The target is [ribosomal protein bS18]-alanine N-acetyltransferase from Alphaproteobacteria.

Target sequence: MTISFQKIGPAGAQLLSELQKGSFQDGEQLWSAEDMAILLRGPHVLAMTISQAGQVAGYILWRHAADEAEILSIGILPDYRGRDMASQLMSEILAEAAGRDIQEIFLEVRADNRAAIGLYLKCGFTQVGQRKDYYGDAVTGKQDALVLKYSAK

Starting binder sequence: MDRIREIYESLVEFMKKHGIIDPEEEKELEKLFKQLEKARKSGDSSSIREARRRLRKFFRKFEEKAQKKLNRADYKLYKTLKEDIIYN

Predicted starting complex, target first:
């Protein structure tokens, strides 16, 4: 069970778009390959994949400015869930952030996504806010977001 | 074409695609972005700060429209591109 990480640039936009689409259920608001490529051209946007035994299992997309960062998207393909893949990917990103002297990392997560919230809390994130009706739309229904923060030591 | 100019062109096309900016506003944005490019080439910190301030003020007029017209993922893309052109 070899775990590996790969930094991904704009040329990998199609792969990242497919990973995002495969990681989330219908009704999520996702980026096309074109939008992913545009996003990745930004000098402060970073992407990484996690693979097991040579098979790409998930990704993270994040950005930083000054001493702060935001996780823009993180996903694990269904067949790879329950194998601690998300926590390993997060640990790698926290180490990368520390190497860049990033002091705070923010993310937003659906309030009803208990598994993801539990993961982030175990990784050292704490809740610092909540945004009403942040996810979804008038047709599919609205859902609150929790705002979580990780503070470097 | 440098990377920041490419990002700027992507942002403008994105704003047009989503009906956030009209042709008159696009002309004003281009003028302000060119002022920032000129300031960066000069290396003058005061000129760079002023050009950034004018761009931030310009983008504030679109904030409400962008939040209403863009879904969450598109809004994150818009915000990221905007910050890239202003601060890089």
């Amino acid at each position: 069970m070899t775990i590996s990480f790969q930094k991904i640039g704009p040329a990998g936009a199609q792969l990242l778009s497919e990973l995002q689409k495969g990681s989330f259920q219908d009704g999520e608001q996702l980026w096309s390959a074109e939008d992913m490529a545009i996003l990745l051209r930004g000098p402060h946007v970073l992407a990484m994949t996690i693979s097991q035994a040579g098979q790409v299992a998930g990704y993270i997309l994040w950005r930083h400015a000054a001493d702060e960062a935001e996780i823009l998207s993180i996903g694990i393909l269904p067949d790879y869930r329950g194998r601690d893949m998300a926590s390993q990917l997060m640990s790698e990103i926290l180490a990368e952030a520390a190497g860049r002297d990033i002091q705070e990392i923010f993310l937003e997560v659906r309030a009803d996504n208990r598994a993801a919230i539990g993961l982030y809390l175990k990784c050292g994130f704490t809740q610092v806010g909540q945004r009403k009706d942040y996810y979804g739309d008038a047709v599919t229904g609205k859902q609150d977001a929790l705002v979580l923060k990780y503070s470097a030591k | 074409m440098d990377r920041i100019r490419e990002i700027y062109e992507s942002l403008v096309e994105f704003m047009k695609k989503h009906g956030i900016i009209d042709p008159e506003e696009e002309k004003e944005l281009e003028k302000l972005f060119k002022q920032l490019e000129k300031a960066r080439k000069s290396g003058d910190s005061s000129s760079i700060r002023e050009a950034r301030r004018r761009l931030r003020k310009f983008f504030r007029k679109f904030e409400e429209k962008a939040q209403k017209k863009l879904n969450r993922a598109d809004y994150k893309l818009y915000k990221t591109l905007k910050e890239d052109i202003i601060y890089n």

All structures and outcomes here were computed, and none was measured.

The first design had methionine in place of the binder's Ile7, glutamine in place of Thr80 and valine in place of Asn88. Ile7, in helix 1, had grazed target Arg41 to Pro43. Thr80, in helix 4, had rested on target Leu39 and Arg63, and the terminal Asn88 had touched target Pro43 and hydrogen-bonded to His44. Computed binding went down, and no reliable pose emerged. Glutamine may have been too long for its site, or the lost hydrogen bond may have mattered.

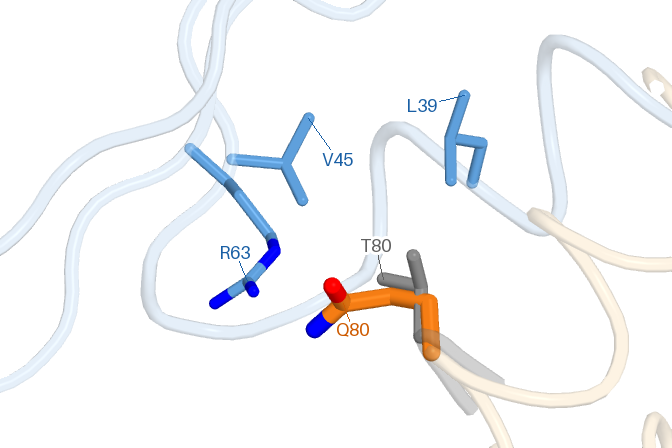
Glutamine (orange) in place of binder Thr80 (gray), with target Leu39, Val45 and Arg63 (blue). The close-ups each come from a single predicted structure, whose polar contacts are dashed; some don't hold up in repeat predictions, and the text doesn't count them.

Next came tyrosine in place of Arg72 and glycine in place of Ala73, at the start of helix 4. Arg72 had lain against target Tyr134 and Tyr135, and Ala73 against Gln29 and Trp31. Computed binding held about level, so the starting binder was retained. Tyr72 met target Gln29, Arg110 and Tyr135, and Gly73 made backbone hydrogen bonds to target Glu28 and Trp31. However, binder Lys76 lost its salt bridges to target Glu70 and Glu108, perhaps cancelling any benefit.

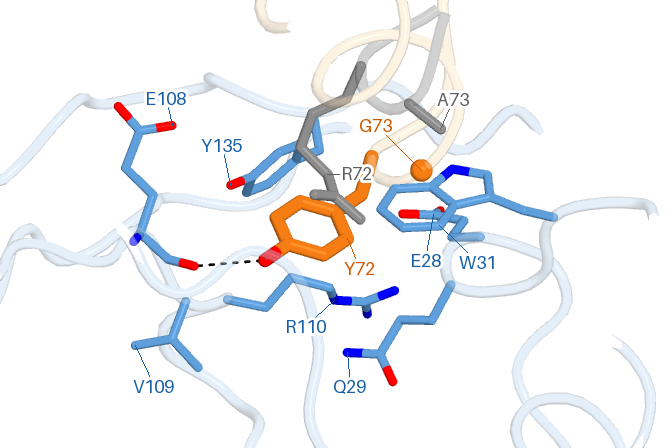
Tyrosine in place of Arg72 and glycine in place of Ala73, with target Gln29, Trp31 and Tyr135.

Tyrosine in place of Arg72 was then combined with proline in place of Lys79 and serine in place of Asp84. Lys79 had sat near the like-charged target Arg63, and Asp84 had brushed target Gly42 and Pro43. The result was a predicted loss, without a dependable pose. Since Tyr72 had been tolerated before, the likelier cause was proline disrupting helix 4.

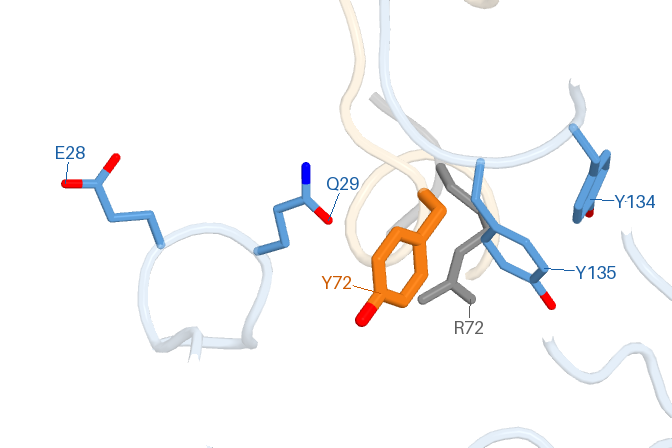
Tyrosine in place of Arg72, with target Gln29, Tyr134 and Tyr135.

The fourth design carried aspartate in place of Arg72, phenylalanine in place of Leu77 and tyrosine in place of Asp84. Leu77 had leaned on Asp35 and Leu39 in a target helix. Computed binding hardly moved, and the mutations were dropped. Phe77 additionally reached target Ile38 and Tyr84 covered target Pro43 and His44, but Asp72 approached target Glu28. That repulsion may have offset the added packing.

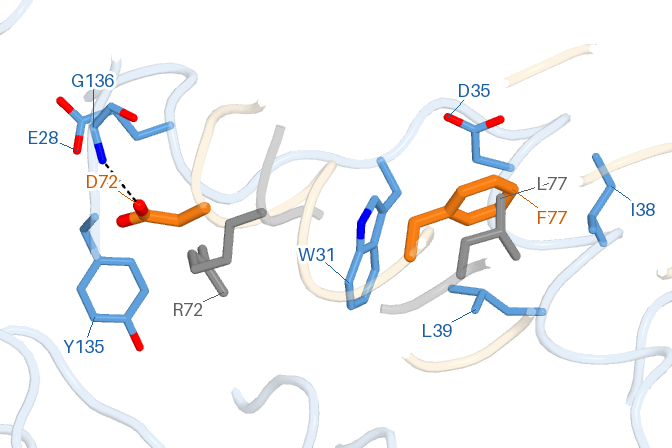
Aspartate in place of Arg72 and phenylalanine in place of Leu77, with target Glu28, Ile38 and Leu39.

Aspartate in place of Asn71, phenylalanine in place of Leu81 and asparagine in place of Asp84 followed. The loop residue Asn71 had touched target Gln29, and Leu81 had met target Ile38. Computed binding fell sharply, and the binder could not be placed with confidence. A ring at position 81 might have crowded the target helix, but no contacts were available to support this.

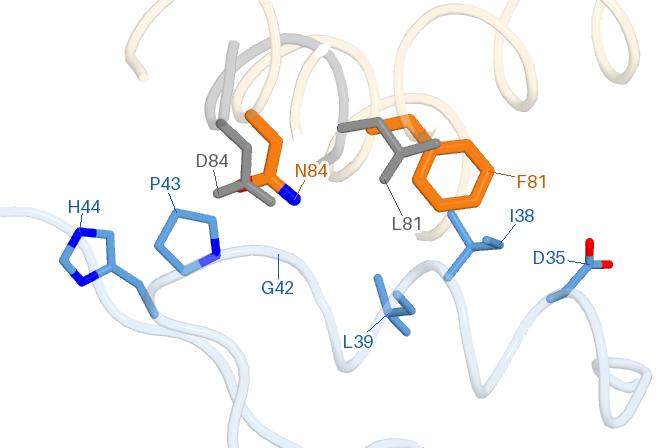
Asparagine in place of Asp84 and phenylalanine in place of Leu81, with target Ile38, Gly42 and Pro43.

The sixth design put tyrosine in place of Ala73 and glutamine in place of Leu77, whose neighbours had included target Trp31 and Leu39, respectively. The predicted loss was large, and no credible pose remained. Tyrosine plausibly overfilled the alanine's space, while glutamine brought a polar group to a hydrophobic contact.

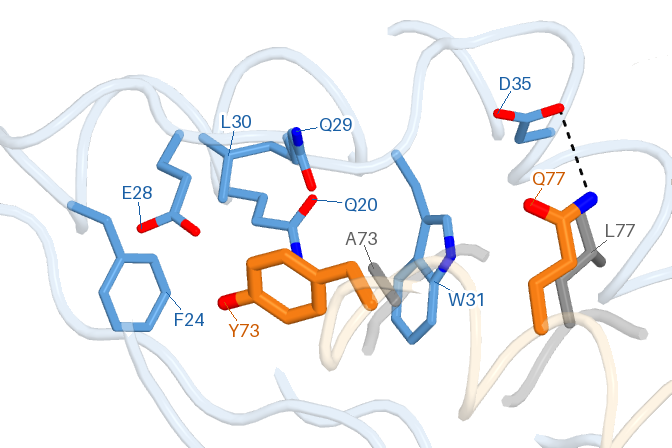
Tyrosine in place of Ala73 and glutamine in place of Leu77, with target Gln29, Trp31 and Asp35.

Valine in place of Asp74 was paired with tyrosine in place of Asp84. Asp74 had lain near another negative charge, target Asp35. Computed binding went down, leaving the pose uncertain. Tyr84 had been tolerated earlier, which cast suspicion on valine, a poorer fit than aspartate for a helix's first turn.

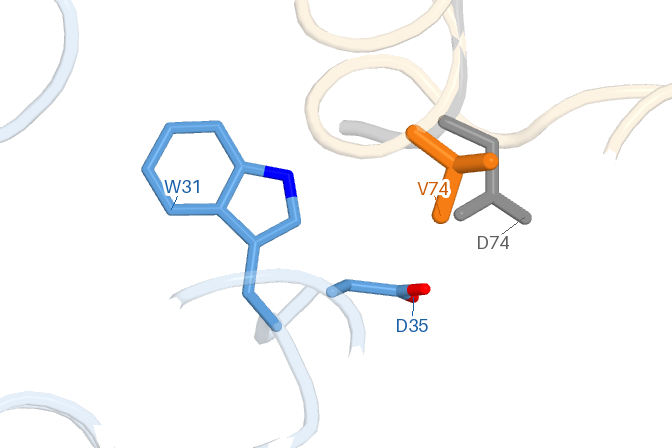
Valine in place of Asp74, with target Trp31 and Asp35.

The eighth design had alanine in place of Arg72 and arginine in place of Tyr75. Arg72 had touched target Tyr134 and Tyr135, whereas Tyr75 had lacked a steady partner. A predicted gain made this the best design so far, and both mutations were carried forward. Ala72 still met both tyrosines, Arg75 hydrogen-bonded to the backbone of target Tyr134, and binder Ala73 gained a backbone bond to target Glu28. These bonds probably helped anchor the start of helix 4.

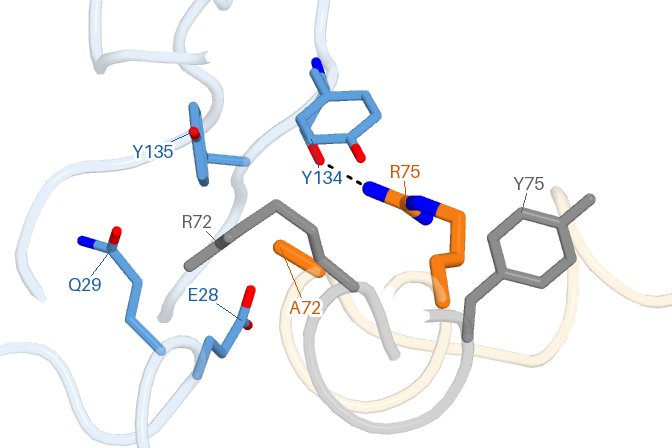
Alanine in place of Arg72 and arginine in place of Tyr75, with target Glu28, Tyr134 and Tyr135.

Onto that binder went glutamine in place of Glu6, arginine in place of Glu13 and glutamine in place of Ala73. Glu6 had skimmed target Arg41, Glu13 had made no lasting contact, and Ala73 had nestled against target Gln29 and Trp31. Computed binding declined. Gln73 kept those neighbours but lost the backbone bond to target Glu28, suggesting that its bulk shifted the helix end.

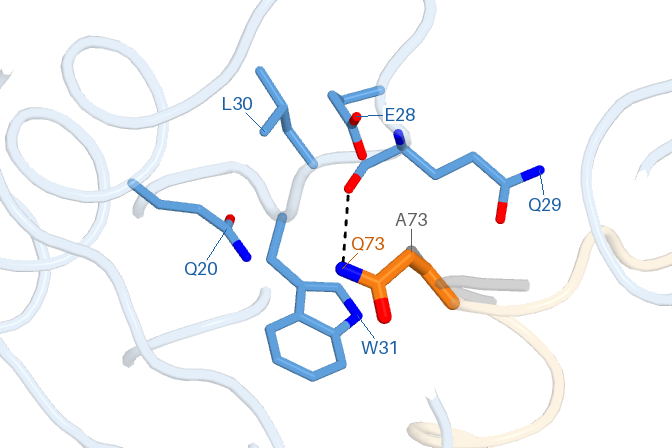
Glutamine in place of Ala73, with target Glu28, Gln29 and Trp31.

The tenth design repeated glutamine in place of both Glu6 and Ala73, leaving Glu13 alone. It too gave a predicted loss, so Arg13 was not needed for a decline. Gln73 reached target Leu30, but both it and binder Asn71 were parted from target Glu28.

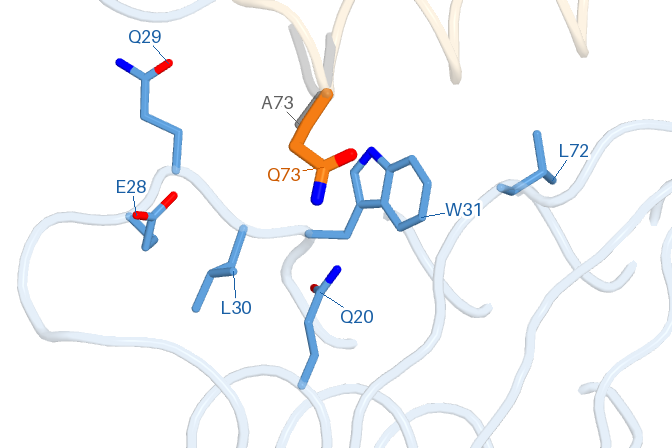
Glutamine in place of Ala73, with target Gln29, Leu30 and Trp31.

Glutamine in place of Ala73 was next joined by phenylalanine in place of Arg3, which had lightly touched target Arg41 and Pro43. Again computed binding went down. Phe3 met target Pro43, and Gln73 touched target Glu28 through Trp31 without the backbone bond to Glu28. As the mutation shared by these three losses, Gln73 was the likeliest cause.

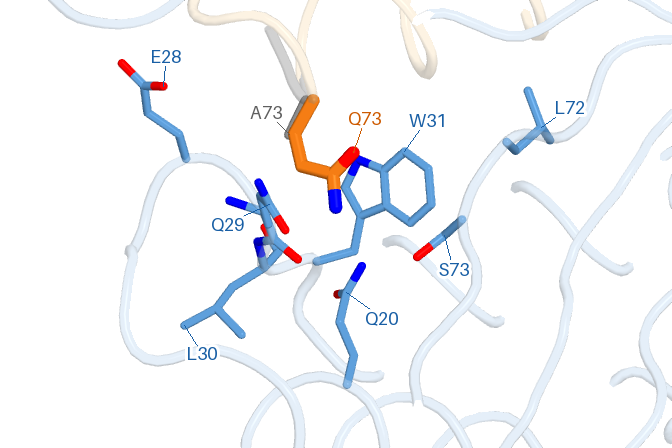
Glutamine in place of Ala73, with target Glu28 through Trp31.

The twelfth design introduced arginine in place of Glu6, leucine in place of Ile7 and glutamate in place of Asp84. Glu6 and Ile7 had only grazed the target around Arg41, while Asp84 by then formed a salt bridge with target Arg63. Computed binding went up, and all three mutations were kept. Arg6 found no steady partner, but Leu7 settled against target Arg41 and Gly42. Glu84 preserved the bridge, reached target Gly42, His44 and Val45, and hydrogen-bonded to the His44 backbone. Its extra length probably let it engage this loop, although Leu7 may also have contributed.

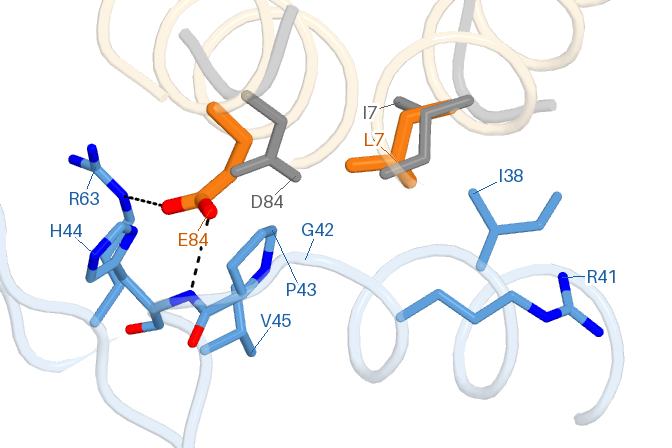
Glutamate in place of Asp84 and leucine in place of Ile7, with target Arg41, Gly42, His44 and Arg63.

Then came glycine in place of Ser10, arginine in place of Lys76 and histidine in place of Glu84. Ser10 had touched target Ile38, Lys76 target Trp31 and Leu72, and Glu84 target His44 and Arg63. A large predicted loss followed. Arg76 paired with target Glu108 but left Trp31, Gly10 scarcely reached Ile38, and His84 lacked glutamate's hydrogen bond and salt bridge. Any of these changes could have been responsible.

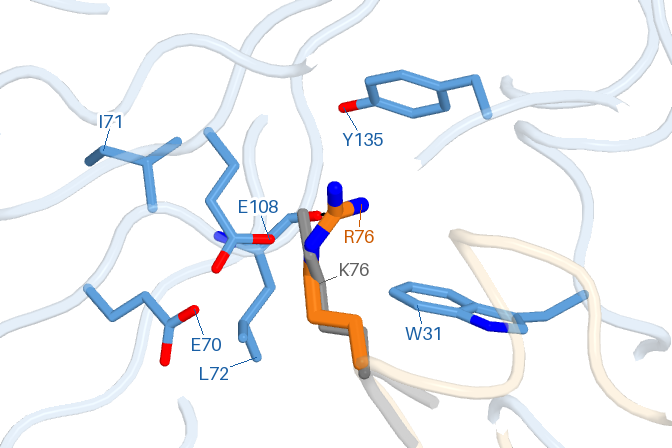
Arginine in place of Lys76, with target Trp31, Leu72 and Glu108.

The fourteenth design had methionine in place of Arg5, glutamine in place of Arg6 and tyrosine in place of Glu83. Neither arginine had held a contact, while Glu83 had paired with target Arg63 but lain near the negative Glu70. Computed binding rose, giving a new best design so far. Tyr83 rested on target His44 and Ala65, whereas Met5 and Gln6 made little or no contact. Aromatic packing and relief of repulsion seemed to outweigh the lost salt bridge.

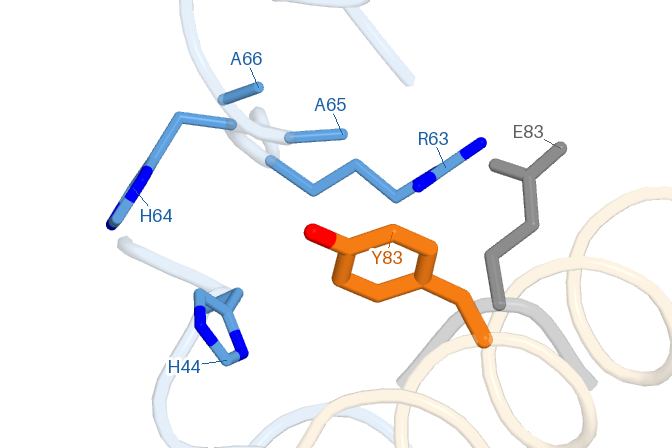
Tyrosine in place of Glu83, with target His44, Arg63 and Ala65.

That binder received phenylalanine in place of Arg3, lysine in place of Arg40 (helix 2) and glutamate in place of Ser45 (helix 3). Only Arg3 had steadily touched the target, at Pro43. The outcome was a predicted loss. Phe3 met target Arg41 and Pro43, but binder Leu7 lost its hold on Arg41 and Gly42, so the ring may have displaced a more useful contact.

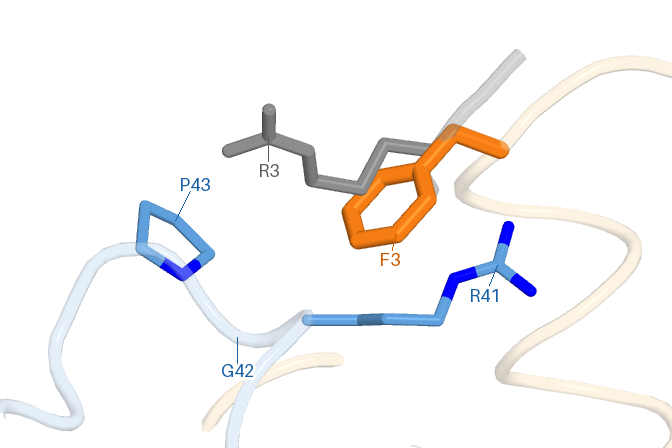
Phenylalanine in place of Arg3, with target Arg41, Gly42 and Pro43.

The fourteenth design was the best overall, with a confidently modelled interface and a large predicted gain over the start. It carried Met5, Gln6, Leu7, Ala72, Arg75, Tyr83 and Glu84.

Final binder sequence: MDRIMQLYESLVEFMKKHGIIDPEEEKELEKLFKQLEKARKSGDSSSIREARRRLRKFFRKFEEKAQKKLNAADRKLYKTLKYEIIYN

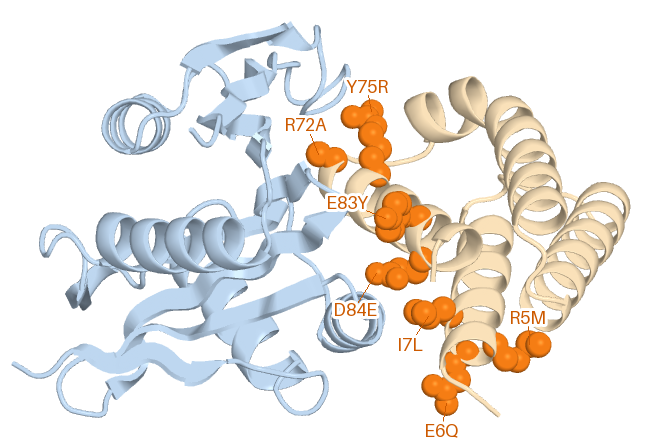
The final complex, with the target pale blue, the binder pale orange and the mutated side chains as orange spheres.

The predictions favored an interface carried by the binder's helix 4. At its start, they favored a small residue at 73 beside target Trp31, and Ala72 together with Arg75 against target Tyr134 and Tyr135. In the middle, hydrophobic Leu77 and Leu81 and compact Thr80 covered target Ile38 and Leu39, while Lys76 reached target Trp31 and Leu72. At the far end, an aromatic residue at 83 and glutamate at 84 suited the target's loop around His44, with support from Leu7 and Ser10 in helix 1. The mutations to avoid, each seen only in combination, were bulky residues at 73, glutamine at 77 or 80, phenylalanine at 3 or 81, histidine at 84, and the poor helix formers Gly10, Val74 and Pro79.